Scientist: The target is a type II toxin-antitoxin system HicA family toxin from Rhodocyclales.

Target sequence: MSNKAKQVARLRSLPADFTWDEATRLLKLCGFEQLKSKGGSGRKFRHGSGVKFFAHEPHPEPILKKYALEDLIEALQNAGEIE

Starting nanobody: QVQLQESGGGLVQAGGSLRLSCAASGNISSLGRIGWYRQAPGKERELVASISSLGFLDYADSVKGRFTISRDNAKNTVYLQMNSLKPEDTAVYYCAAILKENLGIDYRYLGNLDYWGQGTQVTVSS

Computed backbone of the complex, before any changes:
């Protein structure tokens, strides 16, 4: 199973410990580029298809909340990178 | 470019039920999550329930088991079925949505919502 496929399976389980580093690595594996931030915790990503994803970089713990994982799944599907 | 219109509010006795509707029009294909928020007199507006385009749900603890959010894509409408209503549920209920380009944004922060309806009053008498 590929690194991308393993990370997607982990994401789909909506784990309580999915990290910011895991999310950014998966976005990059899926062809998203991170756009330049203007400060604050907001981070924007864009896929070559035009699909976008916004996320708050979590603080103080690097763990994403469930809703962010749900929206990440949707963004990856909209980009055609996962089924 | 999106309009949200709430309907279905009114006066109901405690223990009763109401169904709220949120009809979306305009560029509705650009919408991601849609949710219901409420503002009771003298209180700040708060999340009640949200639904993603994939059907992922979130409920405030105070309404869990009593309220159900659902989405009818054919009618471009999101519903809030409110059962076992209590006087504490008295509030103006608002429909709000985020754009797909902002998927991942924290929808519990009201300033992050891209579109708001005008609100519908729900009054629960004891």
């Amino acid at each position: 199973m590929s690194n991308k496929a393993k990370q997607v399976a982990r994401l789909r389980s909506l784990p309580a410990d999915f990290t910011w580093d895991e999310a950014t690595r998966l976005l990059k594996l899926c062809g998203f580029e991170q756009l330049k931030s203007k400060g604050g915790s907001g981070r924007k990503f864009r896929h070559g298809s035009g699909v976008k994803f916004f996320a708050h970089e979590p603080h103080p713990e690097p763990i994403l909340k469930k809703y962010a994982l749900e929206d990440l799944i949707e963004a990856l599907q909209n980009a055609g990178e996962i089924e | 470019q999106v309009q949200l219109q709430e309907s279905g509010g009114g006066l109901v006795q405690a223990g009763g039920s109401l169904r709220l509707s949120c009809a979306a029009s305009g560029n509705i294909s650009s919408l991601g999550r849609i949710g219901w928020y409420r503002q009771a007199p003298g209180k700040e507006r708060e999340l009640v329930a949200s639904i993603s385009s994939l059907g992922f749900l979130d409920y405030a603890d105070s309404v869990k088991g009593r309220f159900t959010i659902s989405r009818d894509n054919a009618k471009n409408t999101v519903y809030l079925q409110m059962n076992s209503l209590k006087p504490e549920d008295t509030a103006v209920y608002y429909c709000a949505a985020i754009l797909k380009e902002n998927l991942g944004i924290d929808y519990r922060y009201l300033g992050n919502l891209d579109y708001w309806g005008q609100g519908t009053q729900v009054t629960v008498s004891s």

All structures and binding effects here are computed predictions, not laboratory measurements.

Numbering sequentially along each chain, does S53G in CDR2 make the nanobody stickier?

Colleague: Yes, it is predicted to be stickier. Binder Ser53 hydrogen-bonds to target Glu74, and glycine keeps a bond through its backbone. Binder Phe56 also gains contact with target Leu14, so dropping the side chain may let the loop settle closer. This design becomes the parent sequence.

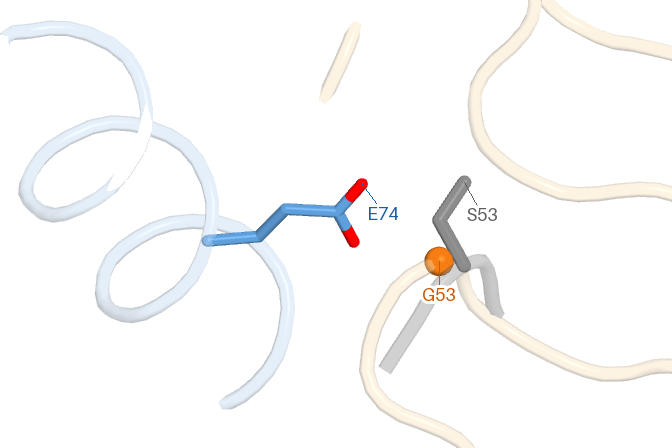
S53G beside target Glu74, with the old side chain gray, the new one orange and target residues blue. Only one of the repeated predictions is pictured each time, with dashes for its possible hydrogen bonds; the description keeps to bonds found in a majority of the models.

Scientist: Does F56L, also in CDR2, retain, exceed or fall short of the parent sequence's binding?

Colleague: It falls far short in the prediction. Binder Phe56 rests against target Leu14 and Glu70, whereas the leucine design has no reliable placement. Being hydrophobic is apparently not enough here.

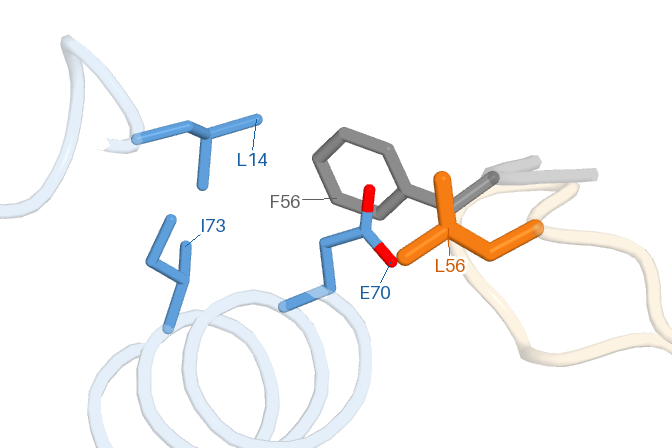
F56L with target Leu14, Glu70 and Ile73.

Scientist: If the parent sequence acquires L103Y in CDR3, which way would binding move?

Colleague: Sharply downward, most likely. Binder Leu103 pairs backbones with target Phe54 and touches Asp71 and Glu74. Tyrosine keeps these and adds more, including hydrogen bonds to target Lys52 and Asn78. But binder Arg33 loses its salt bridge to target Glu70, and CDR2 loses target Ile73 and Leu14. The larger ring seems to gain contacts at its neighbors' expense.

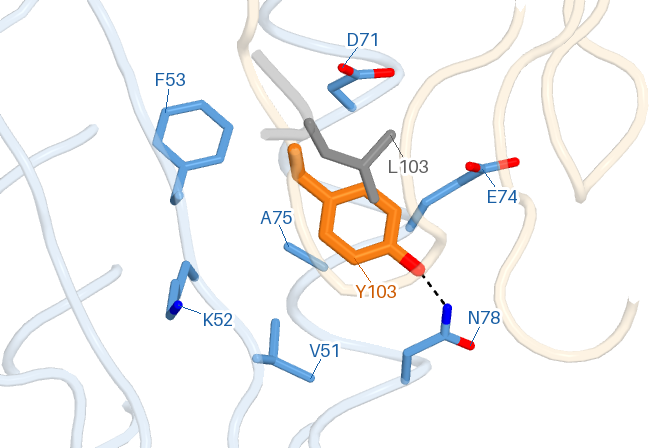
L103Y with target Lys52, Phe53, Asp71, Glu74 and Asn78.

Scientist: How does G104R, next door, compare with the parent sequence?

Colleague: It probably underperforms badly. Binder Gly104 hydrogen-bonds through its backbone to target Asp71, and with arginine no dependable pose emerges. Despite the complementary charge, there may be no room for a side chain.

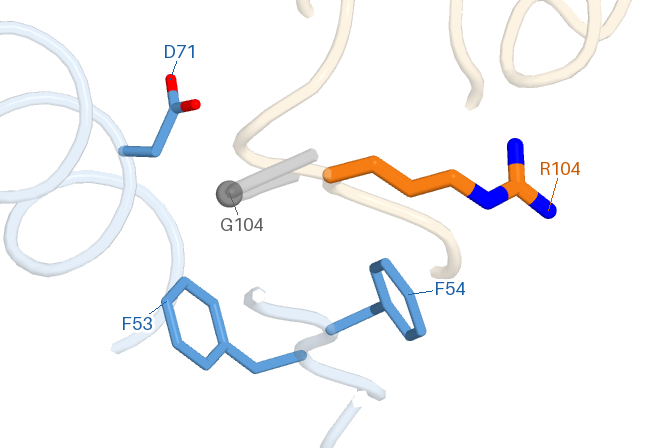
G104R with target Phe53, Phe54 and Asp71.

Scientist: Does I105K in CDR3 make the binder stickier?

Colleague: Yes, stickier by prediction. Isoleucine and lysine both lie against target Phe54, so the contacts don't explain the gain. Lysine's hydrocarbon stem may cover the ring while its charge stays in water. The parent sequence now carries S53G/I105K.

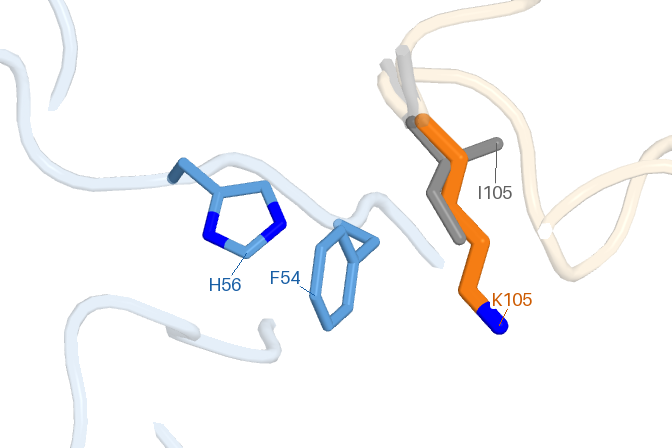
I105K with target Phe54 and His56.

Scientist: Does L54M in CDR2 match, beat or trail the parent sequence?

Colleague: Its predicted binding trails. Binder Leu54 sits against Ile73, Glu74 and Gln77 on a target helix, and methionine touches the same residues. The contacts show no cause, though branched leucine may fit more snugly than a flexible chain.

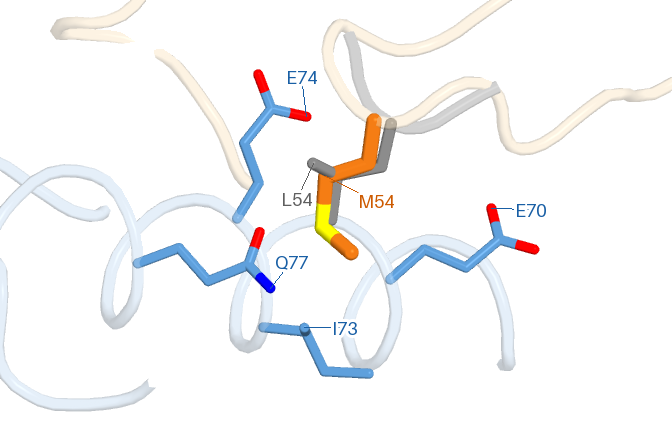
L54M with target Ile73, Glu74 and Gln77.

Scientist: Suppose we add L103K in CDR3. Where does binding go?

Colleague: The prediction goes steeply down. Leucine's backbone pairing with target Phe54 and contacts with Asp71 and Glu74 give way to an uncertain placement. Taken with tyrosine, this suggests the site favors a compact hydrophobic side chain despite the nearby acids.

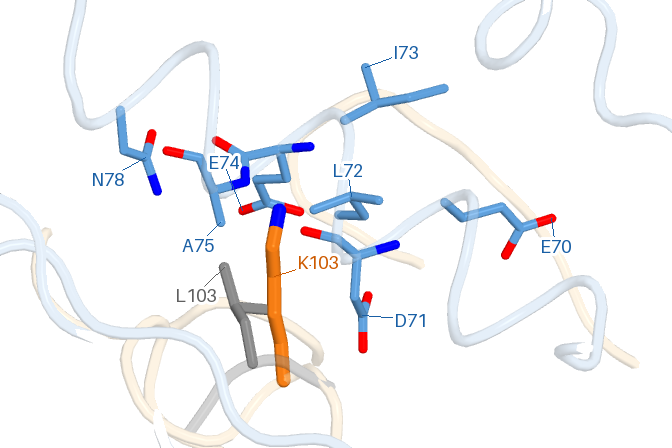
L103K laid onto the earlier design's pose, with target Asp71, Glu74 and Ala75.

Scientist: How does F56K in CDR2 affect the binder?

Colleague: It is expected to do far worse than the parent sequence. Lysine still touches target Glu70 but forms no salt bridge, and phenylalanine's hydrophobic contact with target Leu14 disappears.

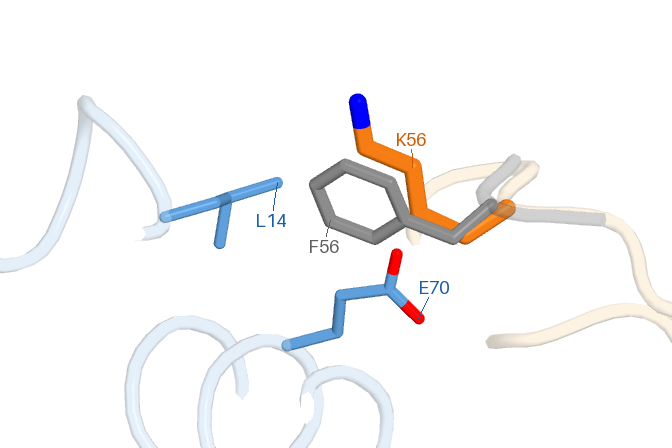
F56K with target Leu14 and Glu70.

Scientist: Is the binder stickier with F56I?

Colleague: No, it is modelled as much less sticky. Isoleucine also keeps target Glu70 and misses Leu14. It may lack the reach and flat surface of the ring.

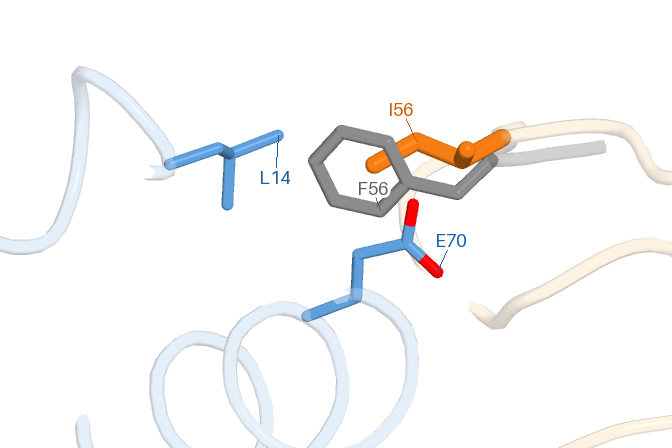
F56I with target Leu14 and Glu70.

Scientist: Does L54G in CDR2 retain, exceed or fall short of the parent sequence's binding?

Colleague: Computed binding falls far short. Leucine's contacts with target Ile73, Glu74 and Gln77 give way to a backbone hydrogen bond with Glu74. Binder Ser52 also bonds to Glu74, while binder Phe56 leaves target Leu14. The new polar bonds apparently cannot replace the hydrophobic cover.

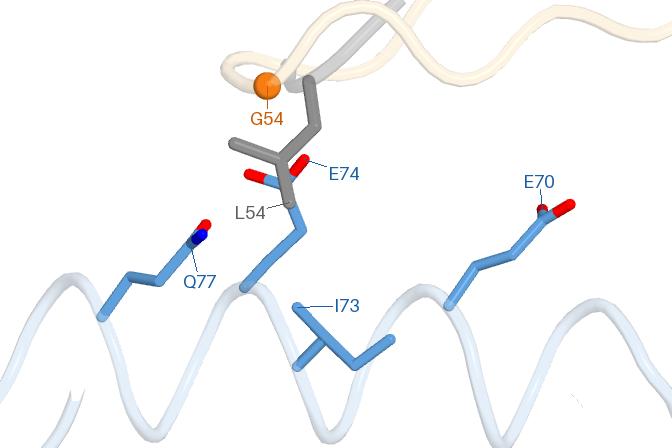
L54G with target Ile73, Glu74 and Gln77.

Scientist: Which direction would binding take with G32K in CDR1?

Colleague: A long way down, most likely. Binder Gly32 only grazes target Glu74. Lysine forms a salt bridge with target Asp71, but binder Arg33 loses its own bridge there. The pose shifts, parting binder Gly53 from target Glu74 and binder Leu54 from target Ile73. Lysine seems to compete with Arg33.

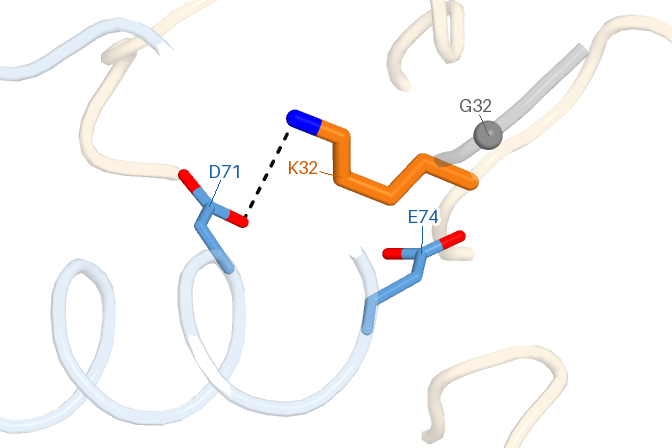
G32K with target Asp71 and Glu74.

Scientist: How does G53I in CDR2 measure up to the parent sequence?

Colleague: It probably performs far worse. The backbone bond to target Glu74 survives, and binder Ser52 and Leu54 add bonds to that glutamate, but Leu54 loses target Ile73. With glycine also ahead of serine, I infer that bulk here disturbs the loop's fit.

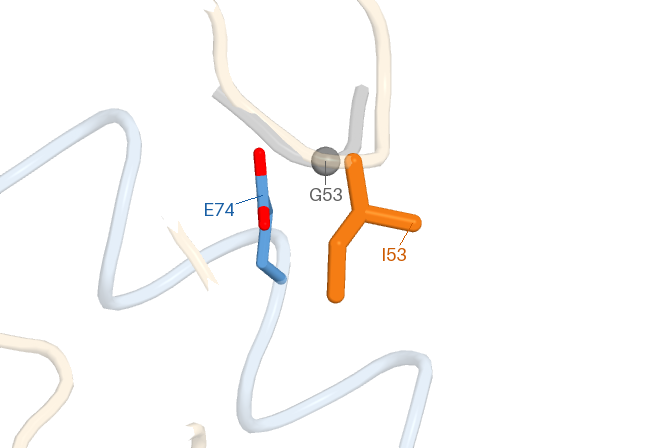
G53I with target Glu74.

Scientist: Does L54Y in CDR2 make it stickier?

Colleague: No, far less sticky in the model. Tyrosine keeps leucine's contacts with target Glu74 and Gln77 and adds a backbone bond to Glu74, but misses Ile73. Binder Phe56 picks up target Ile73 and abandons Leu14, suggesting that the loop rearranges around the larger ring.

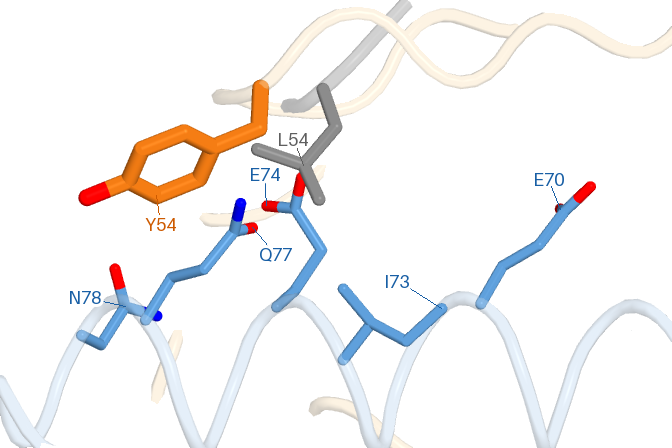
L54Y with target Ile73, Glu74 and Gln77.

Scientist: Does L31F in CDR1 match, beat or trail the parent sequence?

Colleague: It roughly matches the predicted binding. Neither side chain touches the target consistently, which may explain the tolerance. Binder Leu103 gains contact with target Ala75, without a clear benefit, and the swap is not kept.

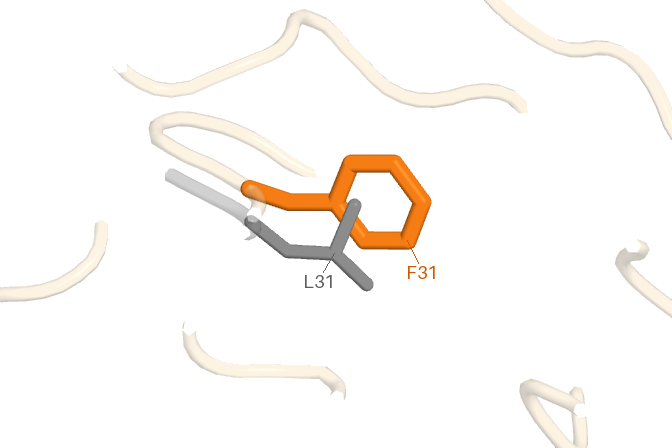
L31F, with no target residue close enough to be drawn.

Scientist: If the parent sequence takes L54K in CDR2, how would binding move?

Colleague: Strongly downward, by prediction. Like tyrosine, lysine keeps target Glu74 and Gln77, adds a backbone bond to Glu74 and misses Ile73. Binder Glu101 gains a salt bridge to target Lys52, but binder Arg33 loses target Glu70 and binder Phe56 loses target Leu14. A charged tip seems a poor substitute for leucine's hydrophobic branch.

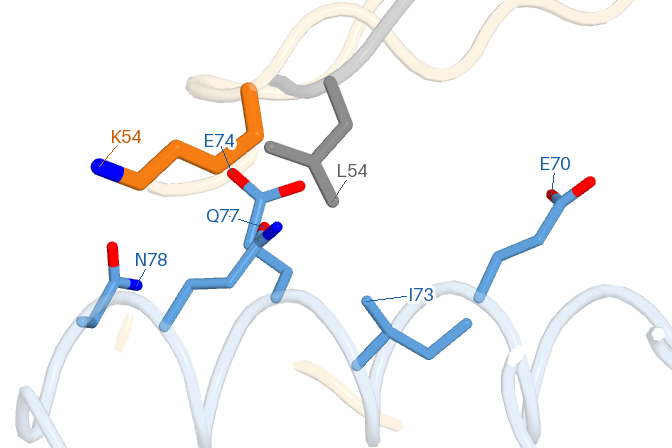
L54K with target Ile73, Glu74 and Gln77.

Scientist: How does F56R in CDR2 fare against the parent sequence?

Colleague: It probably underperforms by a wide margin. Arginine touches target Glu70 but not Leu14. Binder Ser52 and Leu54 gain bonds to target Glu74, yet Leu54 loses target Ile73 and binder Arg33 loses its bridge to target Glu70. Phenylalanine's ring may help seat the surrounding interface.

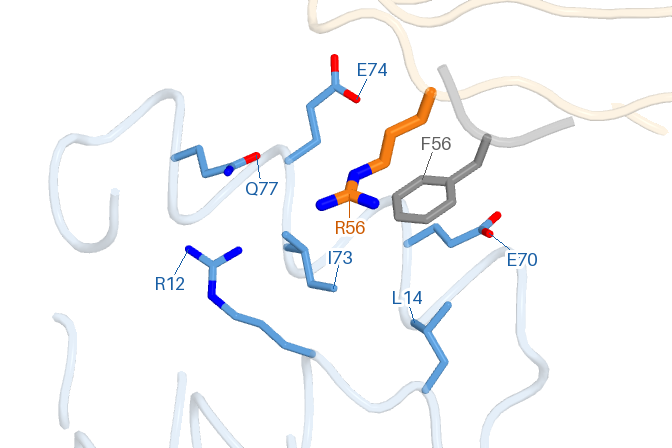
F56R with target Leu14, Glu70 and Ile73.

Scientist: Does G32T in CDR1 make the binder stickier?

Colleague: Yes, predicted binding improves. Where glycine merely brushes target Glu74, threonine hydrogen-bonds to it, and binder Leu103 gains target Ala75. Unlike lysine, this short, neutral side chain seems to engage the acidic helix without displacing binder Arg33. The swap is kept.

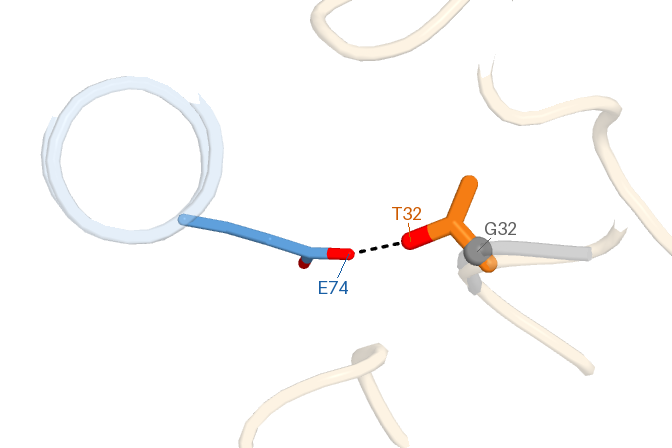
G32T with target Glu74.

Scientist: Which design is best overall?

Colleague: G32T/S53G/I105K, which is predicted to bind far better than the starting nanobody, with a confidently modelled interface.

Final sequence: QVQLQESGGGLVQAGGSLRLSCAASGNISSLTRIGWYRQAPGKERELVASISGLGFLDYADSVKGRFTISRDNAKNTVYLQMNSLKPEDTAVYYCAAILKENLGKDYRYLGNLDYWGQGTQVTVSS

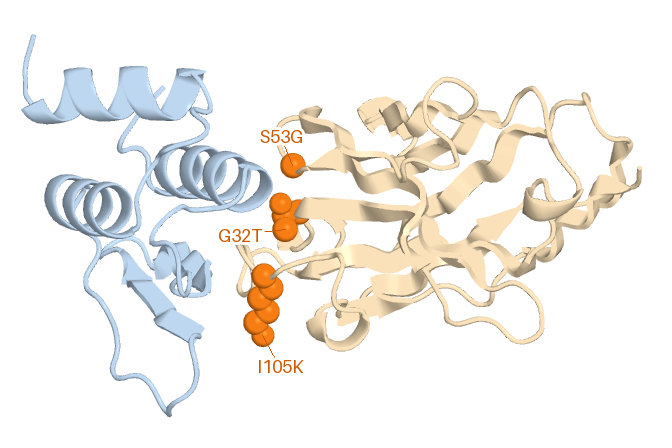
The final complex, with the target pale blue, the binder pale orange and side chains that differ from the start as orange spheres.

Scientist: So what does this target want from a binder?

Colleague: The predictions favor a close fit to its acidic helix. Binder Arg33 bridges target Glu70 and Asp71, while a short hydrogen-bonding threonine at 32 and glycines at 53 and 104 engage target Glu74 and Asp71.

Around these, they favor leucine at binder 54 against target Ile73, phenylalanine at 56 reaching target Leu14, and leucine at 103, whose backbone pairs with the target strand at Phe54. Lysine suits binder 105, beside that same target residue. Binder Asp106 and Tyr107 contact target Tyr67, though they, like Arg33, are never varied.

They disfavor bulk at binder 53 and 104, and every replacement tried at 54, 56 and 103. Positive charge at 32, 54, 56, 103 or 104 lowers predicted binding despite the acidic surface, and extra contacts don't pay when existing ones are lost.